# Editing a nanobody against YoeB

The target is the bacterial putative mRNA interferase YoeB: MPSDERPLKLTWTLAAWEDYQYWQSQDKKTLKRINALIQDCLRHPFEGIGKPEPLRENLSGFWSRRIDETHRLVYCVDGEALVVIACRYHY

The starting nanobody, numbered sequentially along its chain: QVQLQESGGGLVEAGGSLRLSCLGSGLTKRLFIVGWFRQAPGKEREFVASILWEFGFTNYADSVKGRFTISRDNAKNTVYLQMSSLKPEDTAVYYCAGLRGPYTVVWGQGTQVTVSS

In silico complex, binder last:
Amino acid sequence: MPSDERPLKLTWTLAAWEDYQYWQSQDKKTLKRINALIQDCLRHPFEGIGKPEPLRENLSGFWSRRIDETHRLVYCVDGEALVVIACRYHY
Amino acid sequence: QVQLQESGGGLVEAGGSLRLSCLGSGLTKRLFIVGWFRQAPGKEREFVASILWEFGFTNYADSVKGRFTISRDNAKNTVYLQMSSLKPEDTAVYYCAGLRGPYTVVWGQGTQVTVSS
Repeated sequence: MPSDERPLKLTWTLAAWEDYQYWQSQDKKTLKRINALIQDCLRHPFEGIGKPEPLRENLSGFWSRRIDETHRLVYCVDGEALVVIACRYHY
Repeated sequence: QVQLQESGGGLVEAGGSLRLSCLGSGLTKRLFIVGWFRQAPGKEREFVASILWEFGFTNYADSVKGRFTISRDNAKNTVYLQMSSLKPEDTAVYYCAGLRGPYTVVWGQGTQVTVSS
């Protein structure tokens, strides 16, 4: 039986929420991309769309997915929470 | 301008303890992740520990798990690394580092920790 009774909780840092609000006002296409990445993260945090990869050597335990050439979704999993850390910038 | 300043390094006997501090000026909401790294002479810099500022989520290198504890004090804008059961192989320059803004890693200047046998 699949274990669907404990979905990951979506959690935002304040900075990530500010990034998200920026996209709400500036670019609907980018916002839709971020939403798709988050949905996929909730199902498969470490594989899927956006080329998930560990954040570079300086910040162990954190992951990124590509929003576009310039922007990244940065997140981690802490227990049963998906924590969105940033969704703007990050080369 | 965000700056990180380490303190608390020094000479300590094997088995002893030491607490490093990383004071950040301008830290407010801009520094999301703070970590400690170390570099021994002739070796590459290696990750030691990190803390997600807002939620207190921590990560540790396997080599220090159970011996080192990272913590923060929001009121003092300070991150601590409590080191216990120190070994000579822990001898290194310890650097505080933080992610500030979209892509900026801010590094401190380092503090020397020397563990004698």

All structures and binding changes here come from a model's predictions for each variant, not from measurements.

Trial 1. Does E54W+F55R improve binding over the starting design, our first template? Prediction: no, it is a step back. The edits put a bulky ring and a positive charge into the binder's CDR2. Neither design docks convincingly, so there are no reliable contacts to explain the drop.

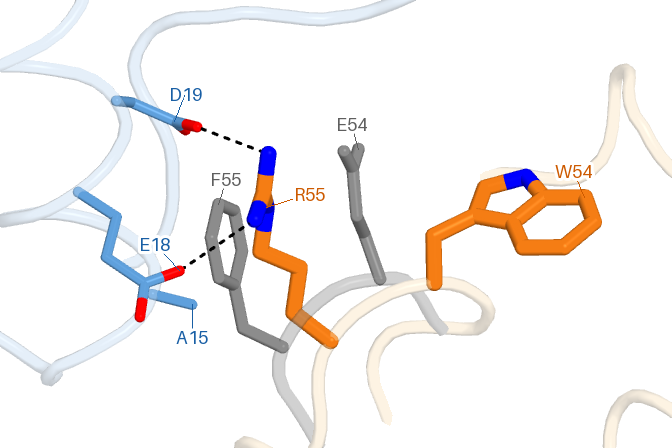
E54W+F55R near target A15, E18 and D19, with the old binder laid onto the new pose; old side chains are gray, new ones orange and target residues blue. Throughout, dashed lines are the polar contacts of just the one model drawn; the text follows the consensus of the predictions, so the two can differ.

Trial 2. Does L99H+P102V bind less well than the template? Prediction: no, about as well. CDR3 gains a polar ring and loses a rigid proline, but its placement on the target remains uncertain. The template stays.

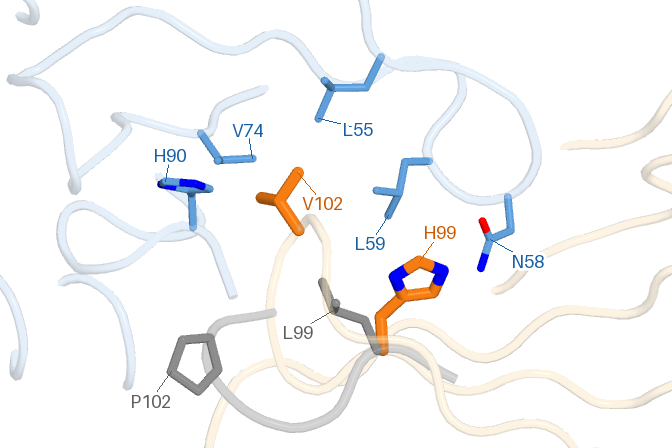
L99H+P102V near target L55, L59 and H90, with the old binder laid onto the new pose.

Trial 3. Is Y103Q bad news for binding? Prediction: no, it is neutral. A flexible amide replaces an aromatic ring in CDR3. With neither version settling on the target, the tie says little about what this position needs.

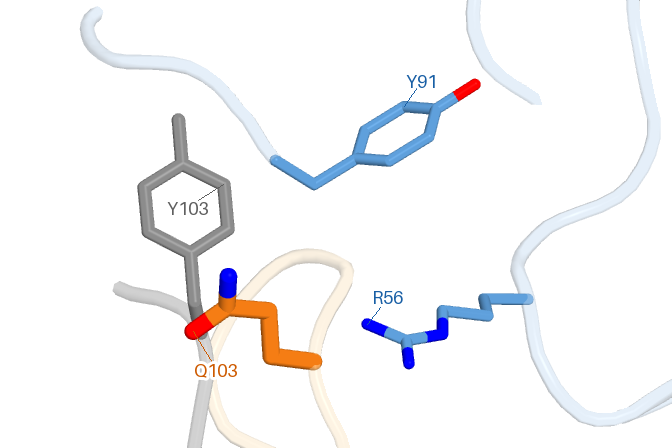
Y103Q near target R56 and Y91, with the old binder laid onto the new pose.

Trial 4. Should we expect L52R to bind worse than the template? Prediction: yes, worse. A hydrophobic CDR2 side chain becomes long and charged. Such a charge is costly to bury, though without a trustworthy pose that explanation is a guess.

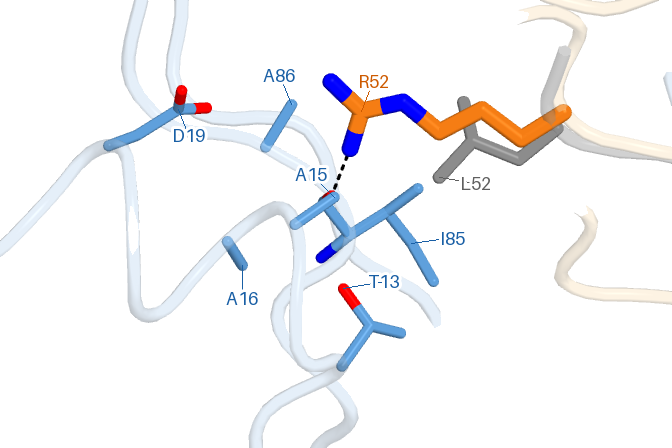
L52R near target T13, D19 and I85, with the old binder laid onto the new pose.

Trial 5. True or false: L52M+P102F binds less tightly than the template. Prediction: true. Methionine keeps the binder's position 52 hydrophobic, while phenylalanine adds bulk to CDR3. No clear binding mode emerges, and either edit could be responsible.

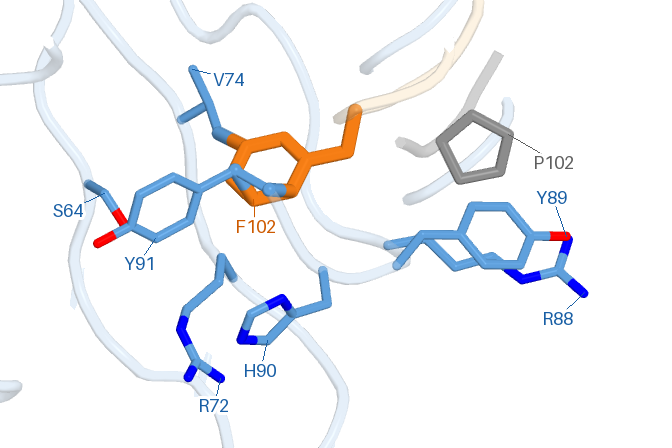
P102F near target R72, Y89 and H90.

Trial 6. Is E54M+F57R an improvement? Prediction: no, a regression. CDR2 loses a negative charge and trades an aromatic ring for a positive one. The docking is still too uncertain to show which matters.

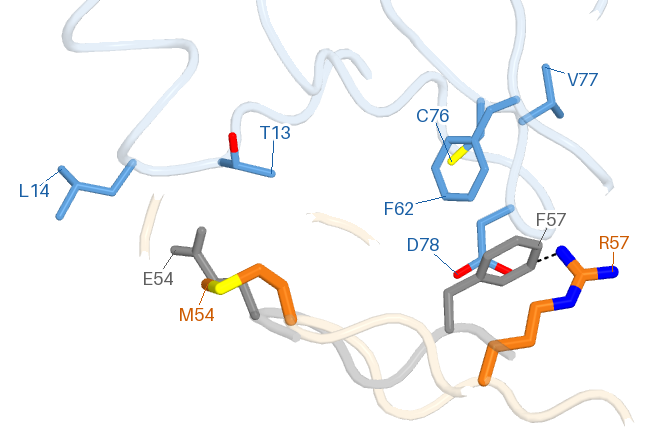
E54M+F57R near target T13, L14 and D78.

Trial 7. Does F57K bind less well than the template? Prediction: no, it holds level, again without a dependable pose. The binder tolerates a positive charge here for now, which hints that E54M was the costlier edit in trial 6, though lysine is not arginine.

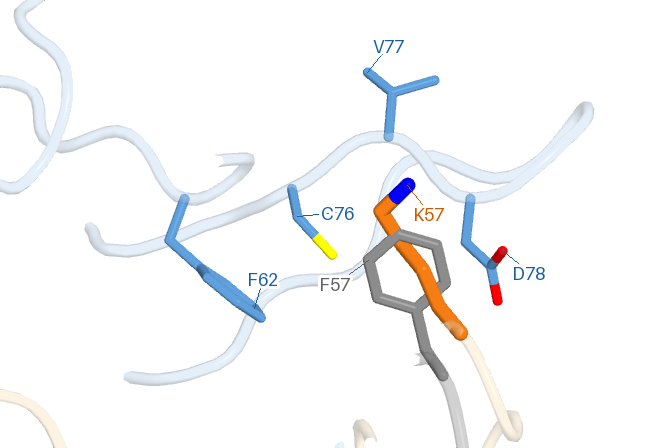
F57K near target F62, C76 and D78.

Trial 8. Does P102T+Y103N spell trouble for binding? Prediction: no, little changes. Two small polar side chains in CDR3 leave the binder without a defined site, and neither is carried forward.

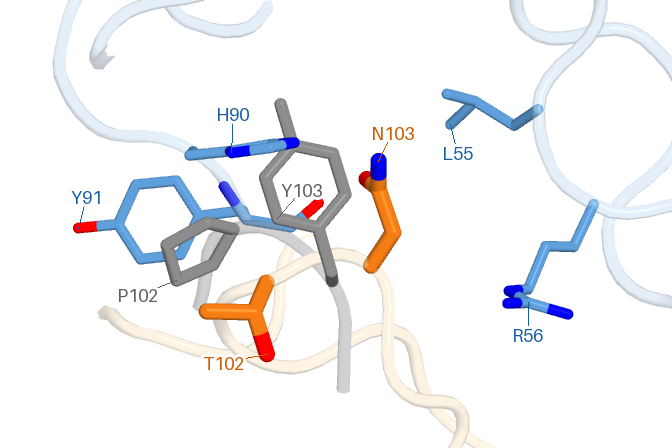
P102T+Y103N near target R56, H90 and Y91, with the old binder laid onto the new pose.

Trial 9. Would E54R+L99P be a weaker binder than the template? Prediction: yes, weaker. One edit reverses a CDR2 charge and the other constrains the CDR3 backbone. There is no credible interface to help separate their effects.

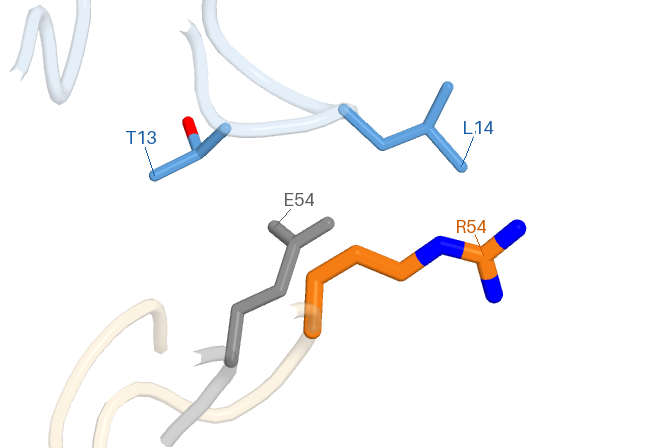
E54R near target T13 and L14.

Trial 10. True or false: K29R+E54L binds less tightly than the template. Prediction: true, it loses ground. The CDR1 edit conserves charge, while the CDR2 edit swaps an acid for a hydrocarbon. The pose remains unresolved, but every variant lacking the binder's E54 has so far fallen behind.

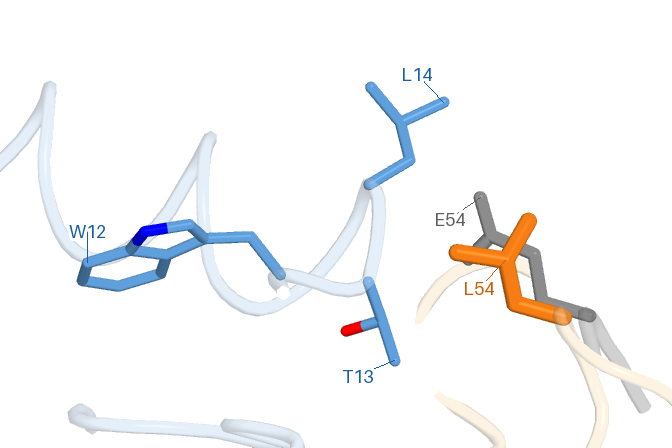
E54L near target W12, T13 and L14.

Trial 11. Does E54W on its own improve binding? Prediction: no, binding declines. This isolates one edit from trial 1 and shows that replacing the glutamate with tryptophan is enough to hurt, although no reliable contacts reveal why. The starting design remains the template.

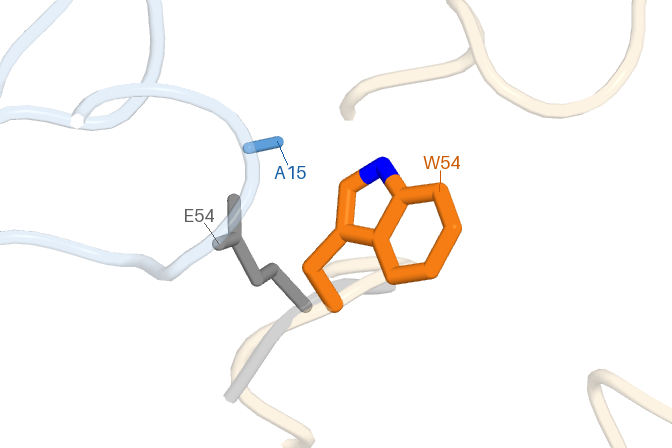
E54W near target A15, with the old binder laid onto the new pose.

Trial 12. Does P102N bind less well than the template? Prediction: no, it binds better, and a well-defined pose appears for the first time. In CDR3, N102 rests against target Y89 and forms a backbone-to-backbone hydrogen bond with target H90.

Removing proline frees the backbone and restores its NH group, which may help the loop pair with the target's tail. Valine, phenylalanine and threonine offer that too and brought no gain, so either asparagine suits this spot particularly well or their accompanying edits masked a benefit. P102N joins the template.

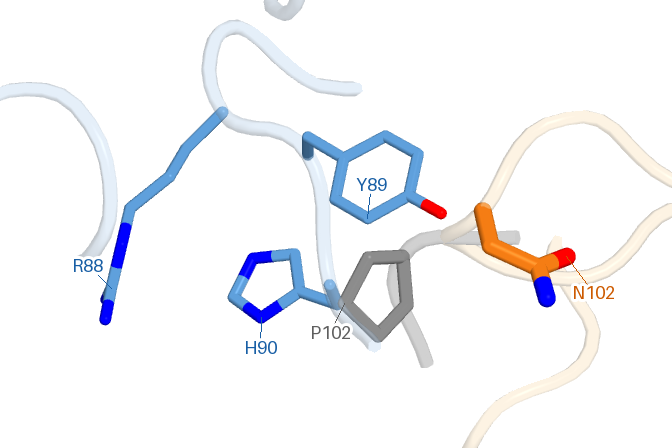
P102N beside target R88, Y89 and H90.

Trial 13. Is F55M+G101R bad news for binding? Prediction: no, good news, as binding rises. In CDR2, M55 lies against target T13, as the phenylalanine did. In CDR3, G101 had only a backbone hydrogen bond with target H90. R101 keeps it, adds packing and another hydrogen bond with H90, and forms a salt bridge with target D19.

Elsewhere, binder R30 gains a hydrogen bond to the backbone of target Y91, while binder Y103 loses its packing on target V74. The arginine's reach and charge offer a plausible explanation, but neither edit is tested alone. Both are carried forward.

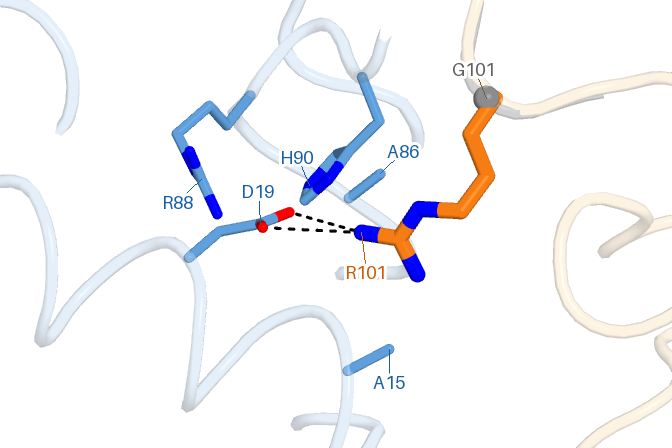
G101R with target D19, R88 and H90.

Trial 14. Should F57I bind worse than the template? Prediction: no, better. The CDR2 side chain packs against target D78 and V83 both before and after, so the contacts do not explain the gain. A smaller, branched hydrophobe may simply fit this surface more comfortably. The template takes on I57.

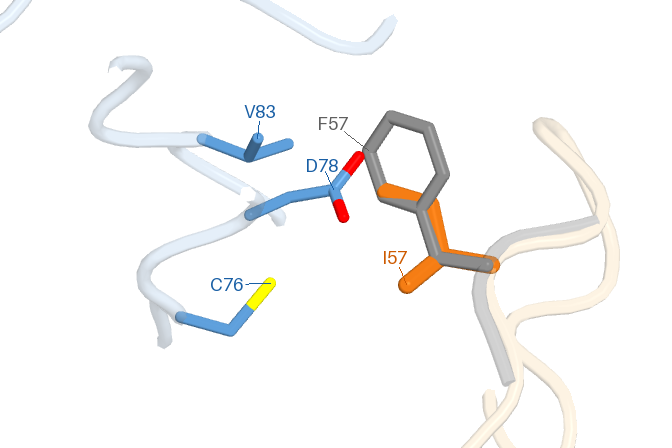
F57I beside target C76, D78 and V83.

Trial 15. True or false: E54R binds less tightly than the template. Prediction: true, and by a large margin. The binder's E54 sits against target T13 and L14 and hydrogen-bonds to the backbone of L14 and A15. With arginine there, the model can no longer place the binder reliably.

Target L14 and A15 begin a helix, where exposed backbone NH groups welcome a negatively charged acceptor. Glutamate probably caps that helix end. The side chains of arginine, tryptophan, methionine and leucine cannot do the same, which fits every earlier loss involving this position. E54 stays.

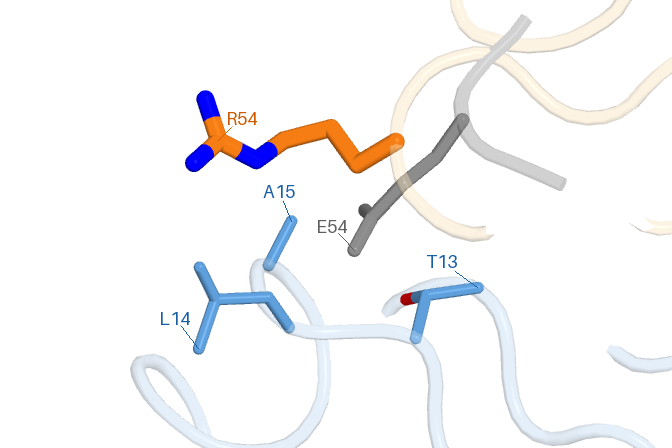
E54R near target T13, L14 and A15.

Trial 16. Does V105T improve binding? Prediction: no, it is neither better nor worse. In this template, CDR3's V105 has no consistent target contact, whereas the threonine hydrogen-bonds to target N58. That bond may only repay the cost of pulling polar groups away from water. Valine is retained.

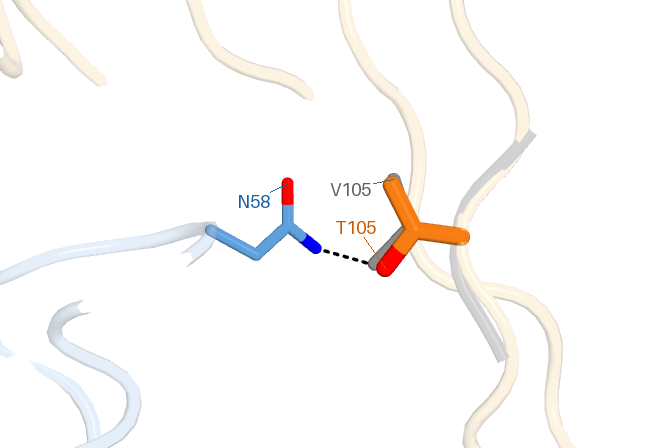
V105T beside target N58.

Trial 17. Does F32L+T58S bind less well than the template? Prediction: no, it binds better. In CDR1, F32 packs against target V74, I85 and A86, while L32 keeps only the last two. The binder's position 58, in CDR2, makes no lasting target contact as either threonine or serine.

Leucine may fit these strand residues with less crowding, or serine may act indirectly through the shape of CDR2. The contacts cannot settle it, and both edits enter the template.

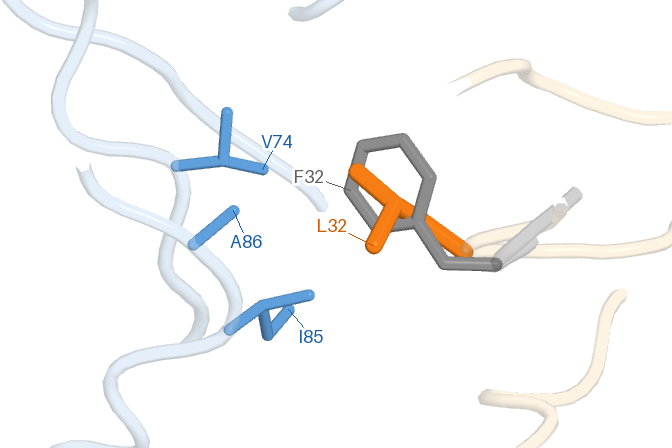
F32L beside target V74, I85 and A86.

Trial 18. Is T28V+L99Y bad news for binding? Prediction: yes, binding suffers. CDR1 position 28 has no regular target partner before or after. In CDR3, L99 nestles against target L55 and L59. Y99 keeps both and adds packing and a hydrogen bond to the backbone of target R56. Binder F47 and S50 also gain contact with target L59, and binder Y103 with target L55.

However, binder L32 loses target A86, binder N59 loses its hydrogen bond to the backbone of target S60, and binder R101 loses its backbone bond with target H90. The larger ring may shift the binder at the expense of those contacts, though T28V could contribute. Neither edit is kept.

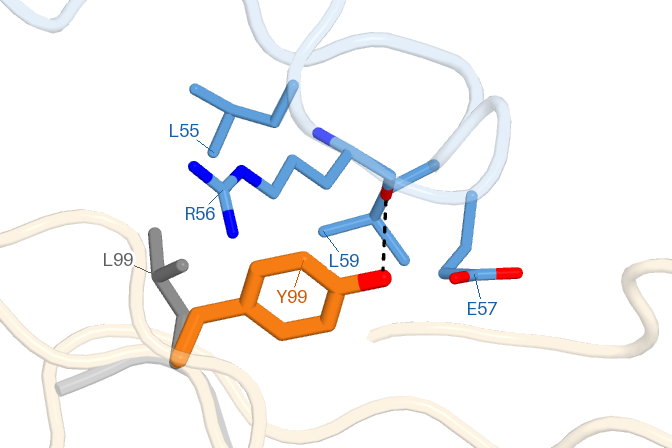
L99Y among target L55, R56, E57 and L59.

The best design overall comes from trial 17 and carries F32L+F55M+F57I+T58S+G101R+P102N. It has a confidently modelled interface and is predicted to bind far better than the start.

Its sequence is: QVQLQESGGGLVEAGGSLRLSCLGSGLTKRLLIVGWFRQAPGKEREFVASILWEMGISNYADSVKGRFTISRDNAKNTVYLQMSSLKPEDTAVYYCAGLRRNYTVVWGQGTQVTVSS

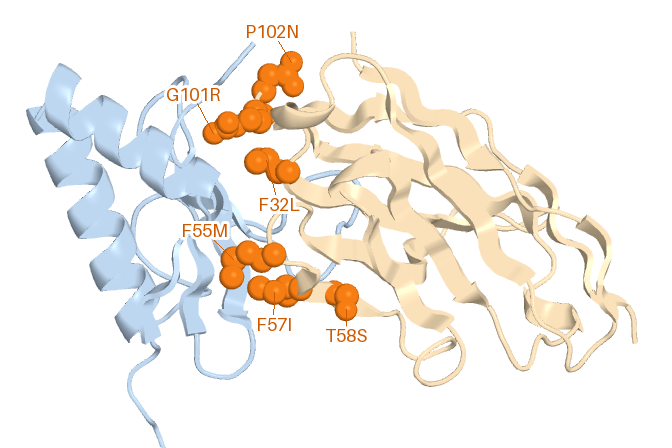
The final complex, with the target pale blue, the binder pale orange and the side chains that differ from the start as orange spheres.

So what does YoeB want from a binder? The predictions favor glutamate at binder position 54, bonded to the helix start at target L14 and A15. They also favor a CDR3 that grips the target's tail: arginine at 101 for target D19 and H90, and asparagine at 102 for target Y89 and H90. Binder Y103 adds packing and backbone-directed hydrogen bonds at target R72 and Y89, and binder R30 reaches target Y91.

Around these polar contacts, the predictions favor moderately sized hydrophobic side chains. Binder L32 and L52 meet target I85, binder M55 meets target T13, binder I57 meets target D78 and V83, and binder L99 meets target L55 and L59. The framework's F37, F47 and W107 cover the target loop from E57 to S60, though they were never varied.

The predictions argue most strongly against replacing the binder's E54. They also disfavor arginine at 52, proline at 102 and, less certainly, tyrosine at 99. Extra contacts alone are a poor guide here, since a new hydrogen bond can bring no gain and a smaller side chain can outperform an aromatic ring.